Replacements in a minibinder against a rod shape-determining protein

The target is a rod shape-determining protein from Chitinophagaceae.

Target sequence: MFKLKSIYIKIKRNHVEVTDLNTGETVTQQAIRPFSSVRNVVSSFNPANETIQSALEKLGLKGRSFLSKMNILIQQLEGLEGGLSDIEKRALRDLAEMAGANKVFILEQTEPLSAEVALAYLKEM

Starting minibinder: DPFAGLSRDELAALMAIAALILRRMEESGGGTAESRARLMPIIRPLIRPLRRLQEEDYRRRRRQ

Predicted starting complex, target first:
């Protein structure tokens, strides 16, 4: 039995979607405190983290003893003209680590993956 | 390996194109199960090289 969770986090302006790839359950969470600005999708770290944590709580994943045992695929869906900057990539990685990631994978494209492809992305050796 | 020698940007572009094709096929309501069976063998070999190059790039930047 796997004790490691596979999680897919999609972020756009003031909006987060989190999918537990093992069950297929998806939670959409609108930010109560805005985290985006005109320039950056993730402009305020703490409100973005709170939004992700709220979605994880609804999935039953917050506060679990397995926090360091998640593999997380994280994707910014907007503002990628010219690619993600180093600051944007660092923010995404830090958000995934705060969510409890054991390993973090950043998907640098706007097109979202289906759950099947996202799971394959995380499980390929 | 049909993808041997491709750069990080080329692999990412192929992944994005494949993901786009799958989404458009699903939106049109076509035979998604059979279409997925045709595309997954193309997508799956892209995953590990892309992840490895992204992880190597990240580790290099963090050491600076």
């Amino acid at each position: 039995m796997f004790k490691l969770k596979s999680i897919y986090i999609k972020i756009k302006r003031n909006h987060v979607e989190v999918t537990d790839l093992n069950t297929g359950e998806t939670v959409t969470q609108q930010a109560i405190r805005p985290f985006s600005s005109v320039r950056n999708v993730v402009s305020s770290f703490n409100p973005a983290n709170e939004t992700i944590q709220s979605a994880l709580e609804k999935l039953g994943l917050k506060g679990r003893s397995f926090l360091s045992k998640m593999n997380i695929l994280i994707q910014q869906l907007e503002g990628l003209e010219g690619g993600l900057s180093d600051i944007e990539k660092r923010a995404l990685r830090d958000l995934a680590e705060m969510a409890g990631a054991n390993k973090v994978f950043i998907l640098e494209q706007t097109e979202p993956l289906s759950a099947e492809v996202a799971l394959a992305y995380l499980k390929e050796m | 390996d049909p993808f041997a020698g491709l750069s990080r940007d080329e692999l990412a572009a192929l992944m994005a194109i494949a993901a786009l094709i799958l989404r458009r096929m699903e939106e049109s309501g076509g035979g998604t199960a059979e279409s997925r069976a045709r595309l997954m063998p193309i997508i799956r070999p892209l995953i590990r090289p892309l992840r490895r190059l992204q992880e190597e790039d990240y580790r290099r930047r963090r050491r600076q």

Every structure and outcome below is a computed prediction, and none has been checked by experiment.

1. What does R44L do in the binder's second helix? The model cannot place the starting design reliably on the target, so R44 has no known partner. The mutant is less likely to bind, by the model. Its placement is just as uncertain, leaving no contacts to explain the result, and the starting design remains the incumbent, the best so far.

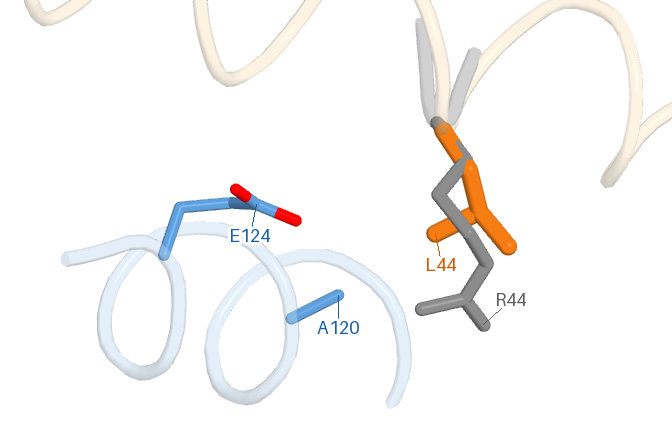
R44L near target A120 and E124, with the old side chain in gray, the new one in orange and target residues in blue. Throughout, dashed lines are the polar contacts of just the one model drawn; only those that persist from model to model count as bonds in the text.

2. How does A16V/A19F fare in the first helix? Neither alanine has contacts that can be trusted. The modelled interaction gets weaker, and the pair is dropped. Both replacements add hydrophobic bulk, but with the binder still unplaced, there is no telling whether that bulk is the cause.

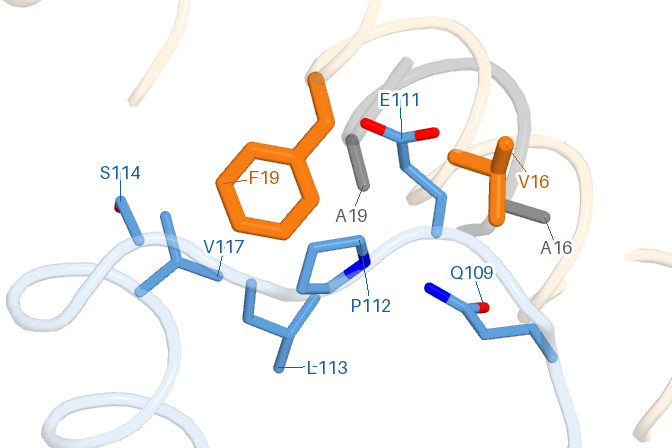
A16V/A19F with target Q109, E111, P112, L113, S114 and V117.

3. What comes of R8N/M40R, which removes a positive charge from the first helix and adds one to the second? The partners of R8 and M40 are unknown. By the model, this mutant is less likely to bind than the starting design, which stays. It finds no dependable position on the target, so the cause is unclear.

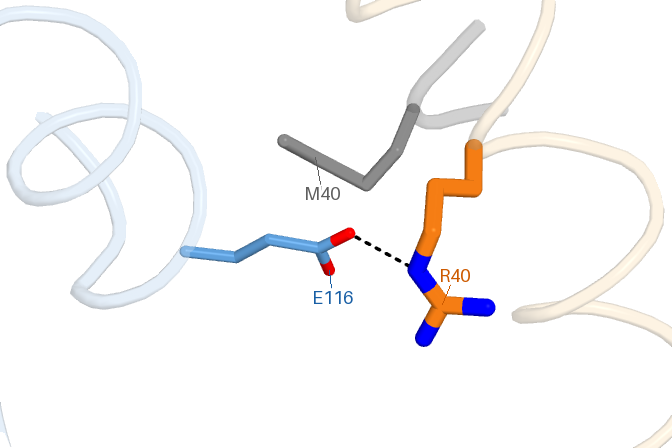
M40R near target E116, with the old binder laid onto the new pose.

4. What is the effect of E26D/P41A, with one replacement in each helix? Again, neither old residue can be assigned a partner. The modelled interaction gets stronger, and this mutant becomes the incumbent. The binder now has a definite position, with D26 grazing the target's S114 and A41 making no lasting contact. Removing a proline may steady the second helix, though the two replacements cannot be judged separately.

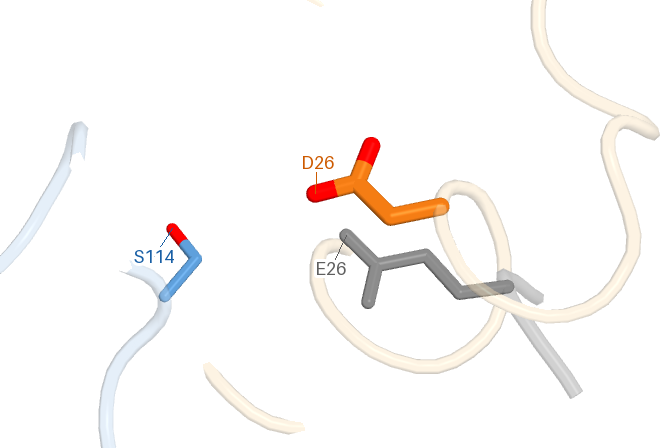
E26D beside target S114.

5. What happens with A16R/L50K? In the first helix, A16 rests against the target's Q109, while L50 in the second lightly brushes the target's Y121. The mutant is far less likely to bind, by the model, and is discarded. The binder can no longer be placed with confidence. Long, charged side chains probably fit poorly where nonpolar ones meet the target, although either replacement could be responsible.

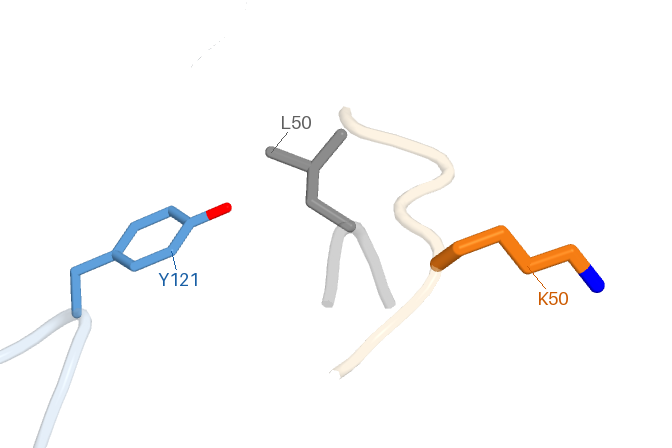
L50K near target Y121, with the mutant laid onto the earlier design's pose.

6. How does the binder respond to G31A/Q54D? G31 lies in the loop between the helices, without a regular target partner. Q54, in the second helix, lies against the target's I106 and hydrogen-bonds to its backbone. The modelled interaction gets much stronger, and both replacements pass into the new incumbent. D54 keeps those contacts and adds a salt bridge to the target's R93, while A31 stays out of contact. Farther along the binder, R60 forms a salt bridge with target D86 and the backbone of R61 hydrogen-bonds to target R90, although D57 comes near the like charge of target D86. The acid at 54 may help seat this end of the helix, but a stiffer loop could also contribute.

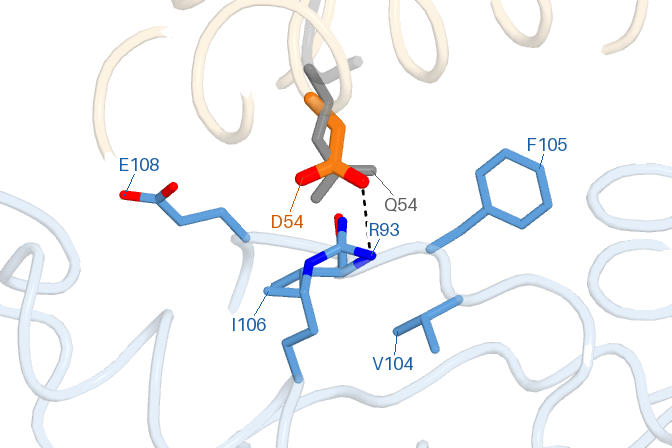
Q54D with target R93, V104, F105, I106 and E108.

7. What does L20M/Y58F change? L20, in the first helix, leans on the target's E111, and Y58, in the second, on the target's R93. By the model, binding becomes less likely, so the incumbent stands. M20 and F58 keep the same partners, but the salt bridge to target D86 passes from binder R60 to R61, which loses its backbone hydrogen bond to target R90. The tyrosine hydroxyl may suit this polar patch, though the more flexible methionine could equally account for the loss.

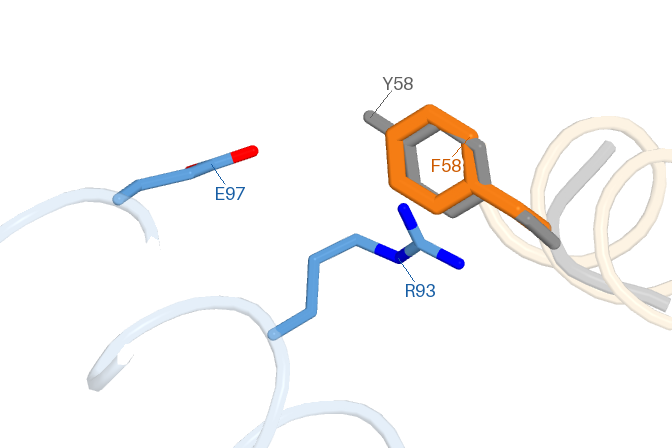
Y58F with target R93 and E97.

8. What follows from R8K, which exchanges one positive side chain for another early in the first helix? R8 makes only glancing contact with the target's E108. The modelled interaction gets stronger, and K8 is carried forward in the incumbent. The lysine forms a salt bridge with target E108, despite lying near the positive target K89. Its shorter side chain and compact charged tip probably fit this spot better than arginine does.

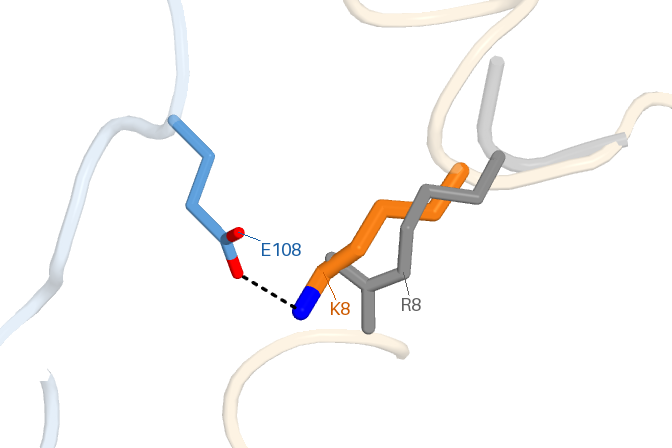
R8K beside target E108.

9. How does R51I play out in the middle of the second helix? R51 lies against the target's F105, Y121 and E124, and hydrogen-bonds to the backbone of target Y121, L122 and E124. The mutant is less likely to bind, by the model, and R51 stays. Isoleucine keeps the packing but cannot make those hydrogen bonds. Nearby, binder R48 lets go of target M125 and takes over R44's salt bridge to target E124. The position seems to need arginine's polar tip as well as its long nonpolar stem.

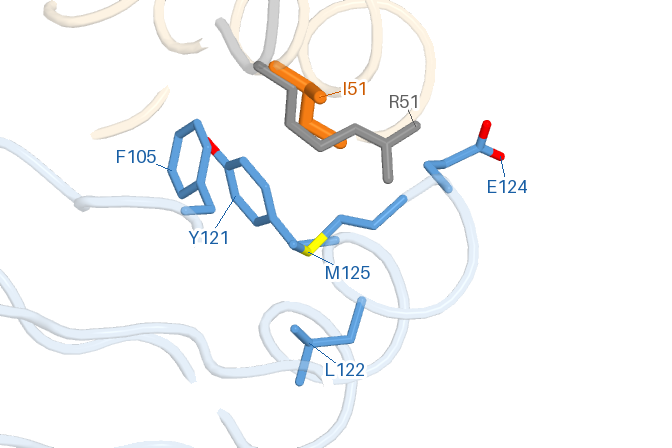
R51I with target F105, Y121, L122, E124 and M125.

10. What does I43P/R44A do to the second helix? I43 sits against the target's V117, and R44 forms a salt bridge with the target's E124. The modelled interaction gets much weaker, and neither replacement is kept. P43 still meets target V117, but A44 has no partner, and binder R51 loses its hydrogen bond to the backbone of target L122. The missing salt bridge and a proline that distorts the helix are both plausible causes.

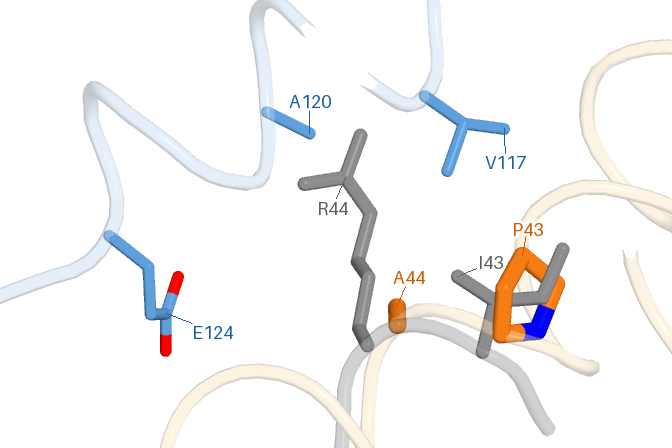
I43P/R44A with target V117, A120 and E124.

11. What about L11V/P49A, in the first and second helices respectively? Neither L11 nor P49 touches the target consistently. By the model, the mutant is much less likely to bind, and it is set aside. The new residues also stay out of contact, yet binder R51 loses its packing against target E124, and D54 its hydrogen bond to target I106. The effect is presumably indirect, perhaps through a change in how the helices bend or fit together.

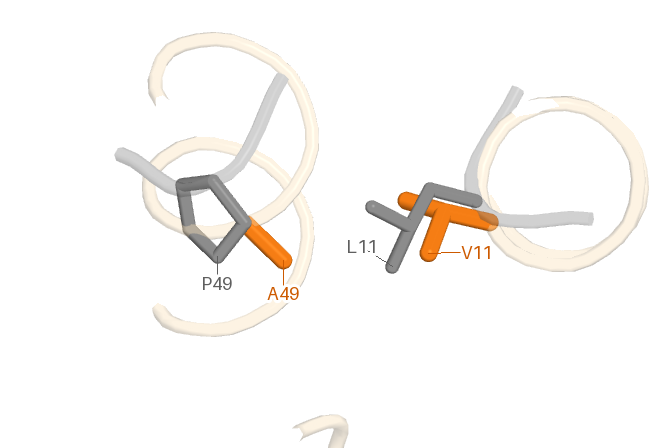
L11V/P49A, with no target residue close enough to be drawn.

12. How does A4G/D57E compare with the incumbent? A4, in the opening loop, has no regular partner. D57, in the second helix, forms a salt bridge with the target's K89, between the negative target residues D86 and E108. The modelled interaction gets far weaker, so the incumbent is unchanged. G4 makes no contact and E57 has the same neighbors as D57, but binder R60 loses its salt bridge to target D86, and R61 its packing against target K89. The longer acid may disturb this crowded cluster of charges, though the glycine's share is unknown.

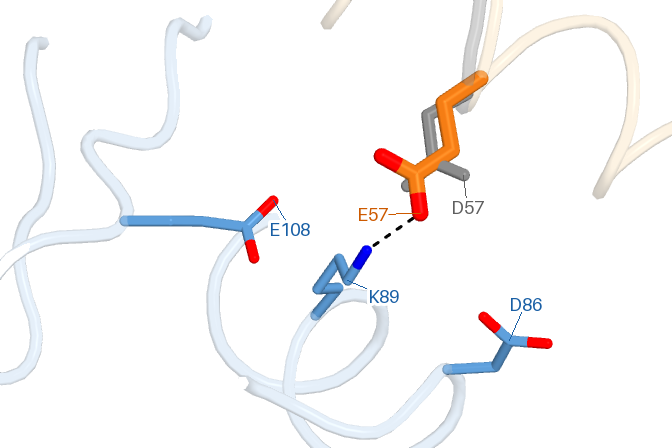
D57E among target D86, K89 and E108.

13. What is the result of E10Q, which removes a negative charge from the first helix? E10 has no lasting contact with the target. The mutant is about as likely to bind as the incumbent, by the model, and is not adopted. Q10 finds no partner either, which suggests that this charge matters little to the interface.

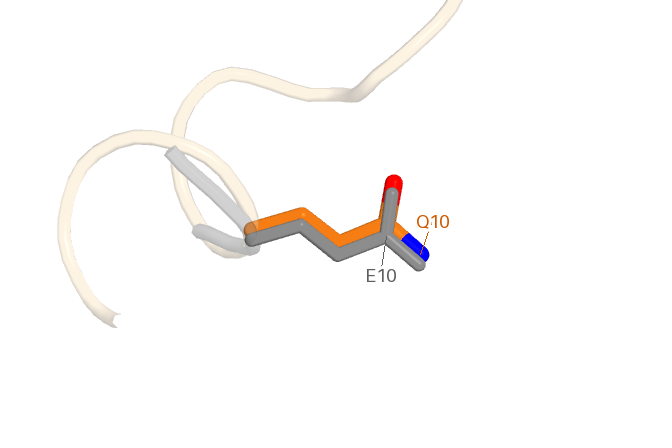
E10Q, with no target residue close enough to be drawn.

14. What does Y58R do on its own? The ring of Y58, late in the second helix, lies against the target's R93. The modelled interaction gets much weaker, and the tyrosine stays. R58 still touches target R93 but brings positive charge up against it. Binder D54 loses its hydrogen bond to target I106, and R61 its packing against target K89. Repulsion between the arginines probably unsettles this stretch of helix.

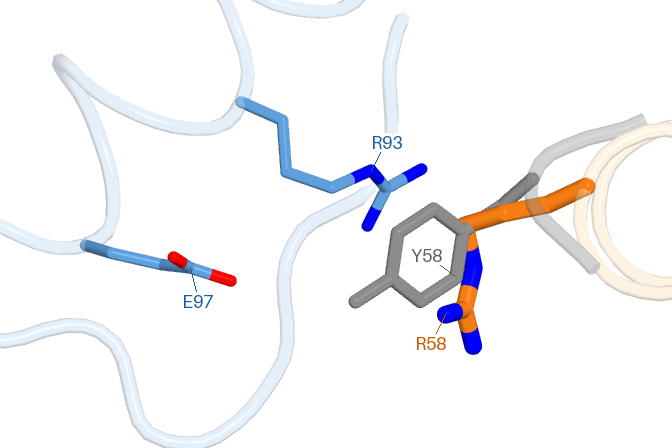
Y58R with target R93 and E97.

15. What happens when that replacement is combined with another, in S28T/Y58R? S28, at the end of the first helix, has no regular partner, and Y58 meets the target's R93 as before. This mutant is far less likely to bind than the incumbent, by the model, and is dropped. T28 makes no contact, R58 again faces a like charge, and binder D54 again loses its hydrogen bond. Since Y58R alone does similar damage, it is probably the main cause.

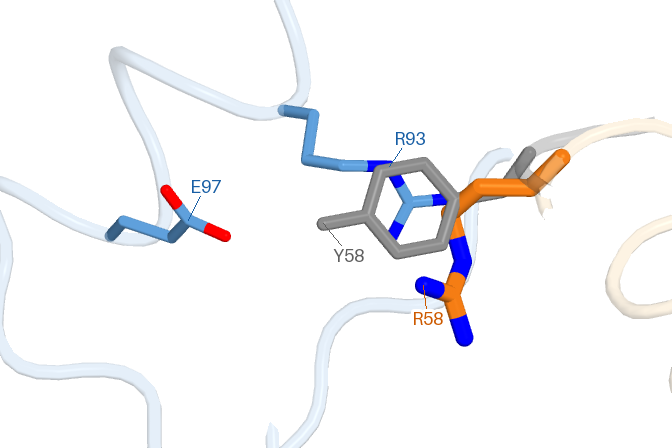
Y58R from the S28T/Y58R mutant, with target R93 and E97.

16. How does D57E/Q64R fare? D57 holds its salt bridge to the target's K89, and Q64, at the binder's tail, just skims the target's D86 and R90. The modelled interaction gets much weaker, and the incumbent stays. R64 has no stable partner. E57 keeps the bridge, but binder R60 and R61 lose the same contacts as in mutant 12. That repetition points to the extra length of glutamate, although D57E has not been tried alone.

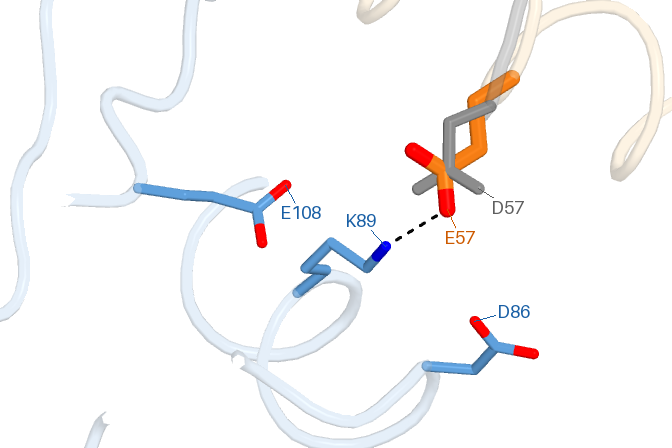
D57E from the D57E/Q64R mutant, among target D86, K89 and E108.

17. What comes of L53H in the second helix? L53 does not engage the target in any steady way. By the model, binding is less likely, and the leucine is retained. H53 has no target partner either, but binder R60 loses its salt bridge to target D86, and R61 its backbone hydrogen bond to target R90. Leucine favors a helix more than histidine does, so it may support these contacts from within the binder.

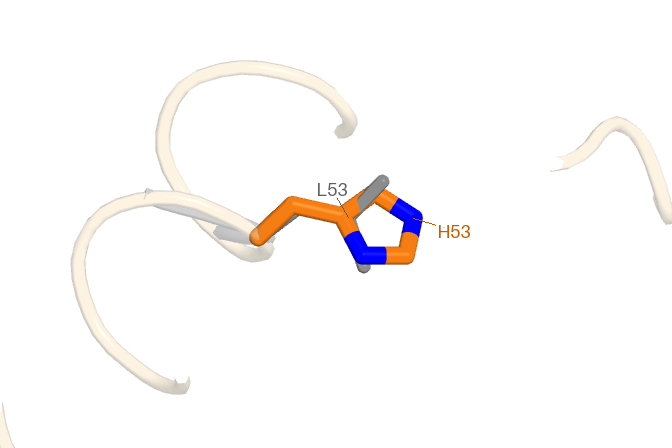
L53H, with no target residue close enough to be drawn.

18. What does R51Y/D54M do in the second helix? R51 lies against the target's F105, Y121 and E124 and hydrogen-bonds to the target backbone there, while D54 touches the target's I106 and bonds to its backbone. The modelled interaction gets far weaker, and the pair is rejected. Y51 now rests on target F105 and M125, and M54 on target F105 and I106, with the hydrogen bonds gone. The binder shifts, parting K8 from target E108 and I43 from target V117. As with R51I, nonpolar contact seems a poor substitute for bonds to the target backbone, though both replacements may contribute.

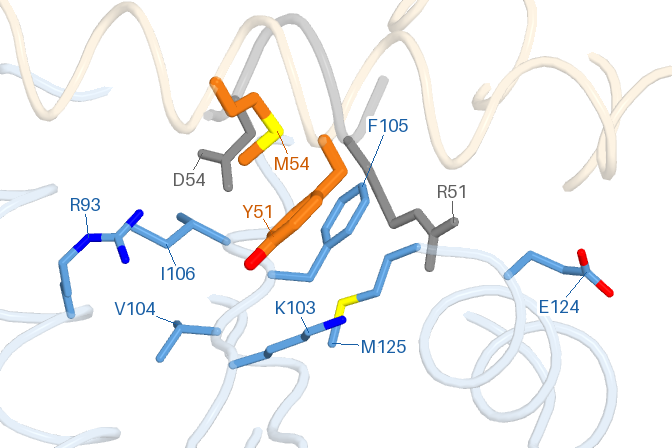
R51Y/D54M with target R93, F105, I106, E124 and M125.

The best design overall is mutant 8, which carries R8K/E26D/G31A/P41A/Q54D. It is far more likely to bind than the starting design, by the model, and its interface is predicted with confidence.

Final minibinder: DPFAGLSKDELAALMAIAALILRRMDESGGATAESRARLMAIIRPLIRPLRRLDEEDYRRRRRQ

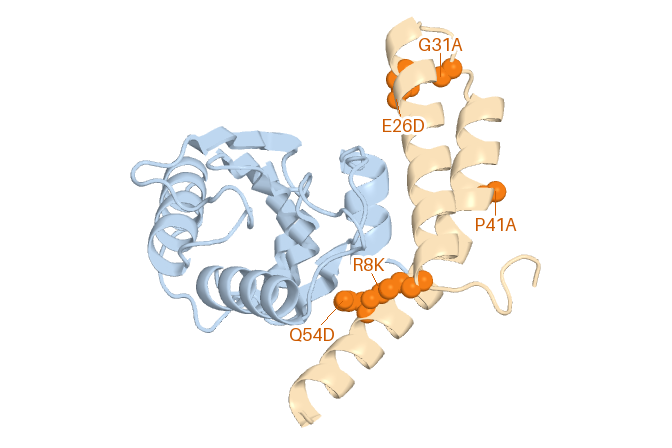
The final complex, with the target in pale blue, the binder in pale orange and side chains that differ from the start as orange spheres.

The predictions favor a binder whose second helix carries most of the interface. At its center they favor arginine at 51, for hydrogen bonds to the backbone of target Y121, L122 and E124, and aspartate at 54, for the backbone of target I106. Nonpolar binder residues I43, I47, L50 and M15 cover the patch around target V117, A120 and Y121, and the small A16 fits against target Q109.

Around this center, the predictions favor matched charges: binder K8 with target E108, R44 with target E124, the short D57 with target K89, and R60 with target D86. Binder R23 and R36 also pair with target E111 and E116, although neither was varied. Position 58 does best with tyrosine against target R93.

The predictions argue against a positive charge at 58 and against giving up the hydrogen bonds at 51 and 54. Less certainly, because these came in paired replacements, they disfavor long charged residues at 16 and 50, proline at 43 and glutamate at 57. Binder positions such as 11, 49 and 53 also call for care, since mutants there weaken the modelled interaction even though those residues stay clear of the target.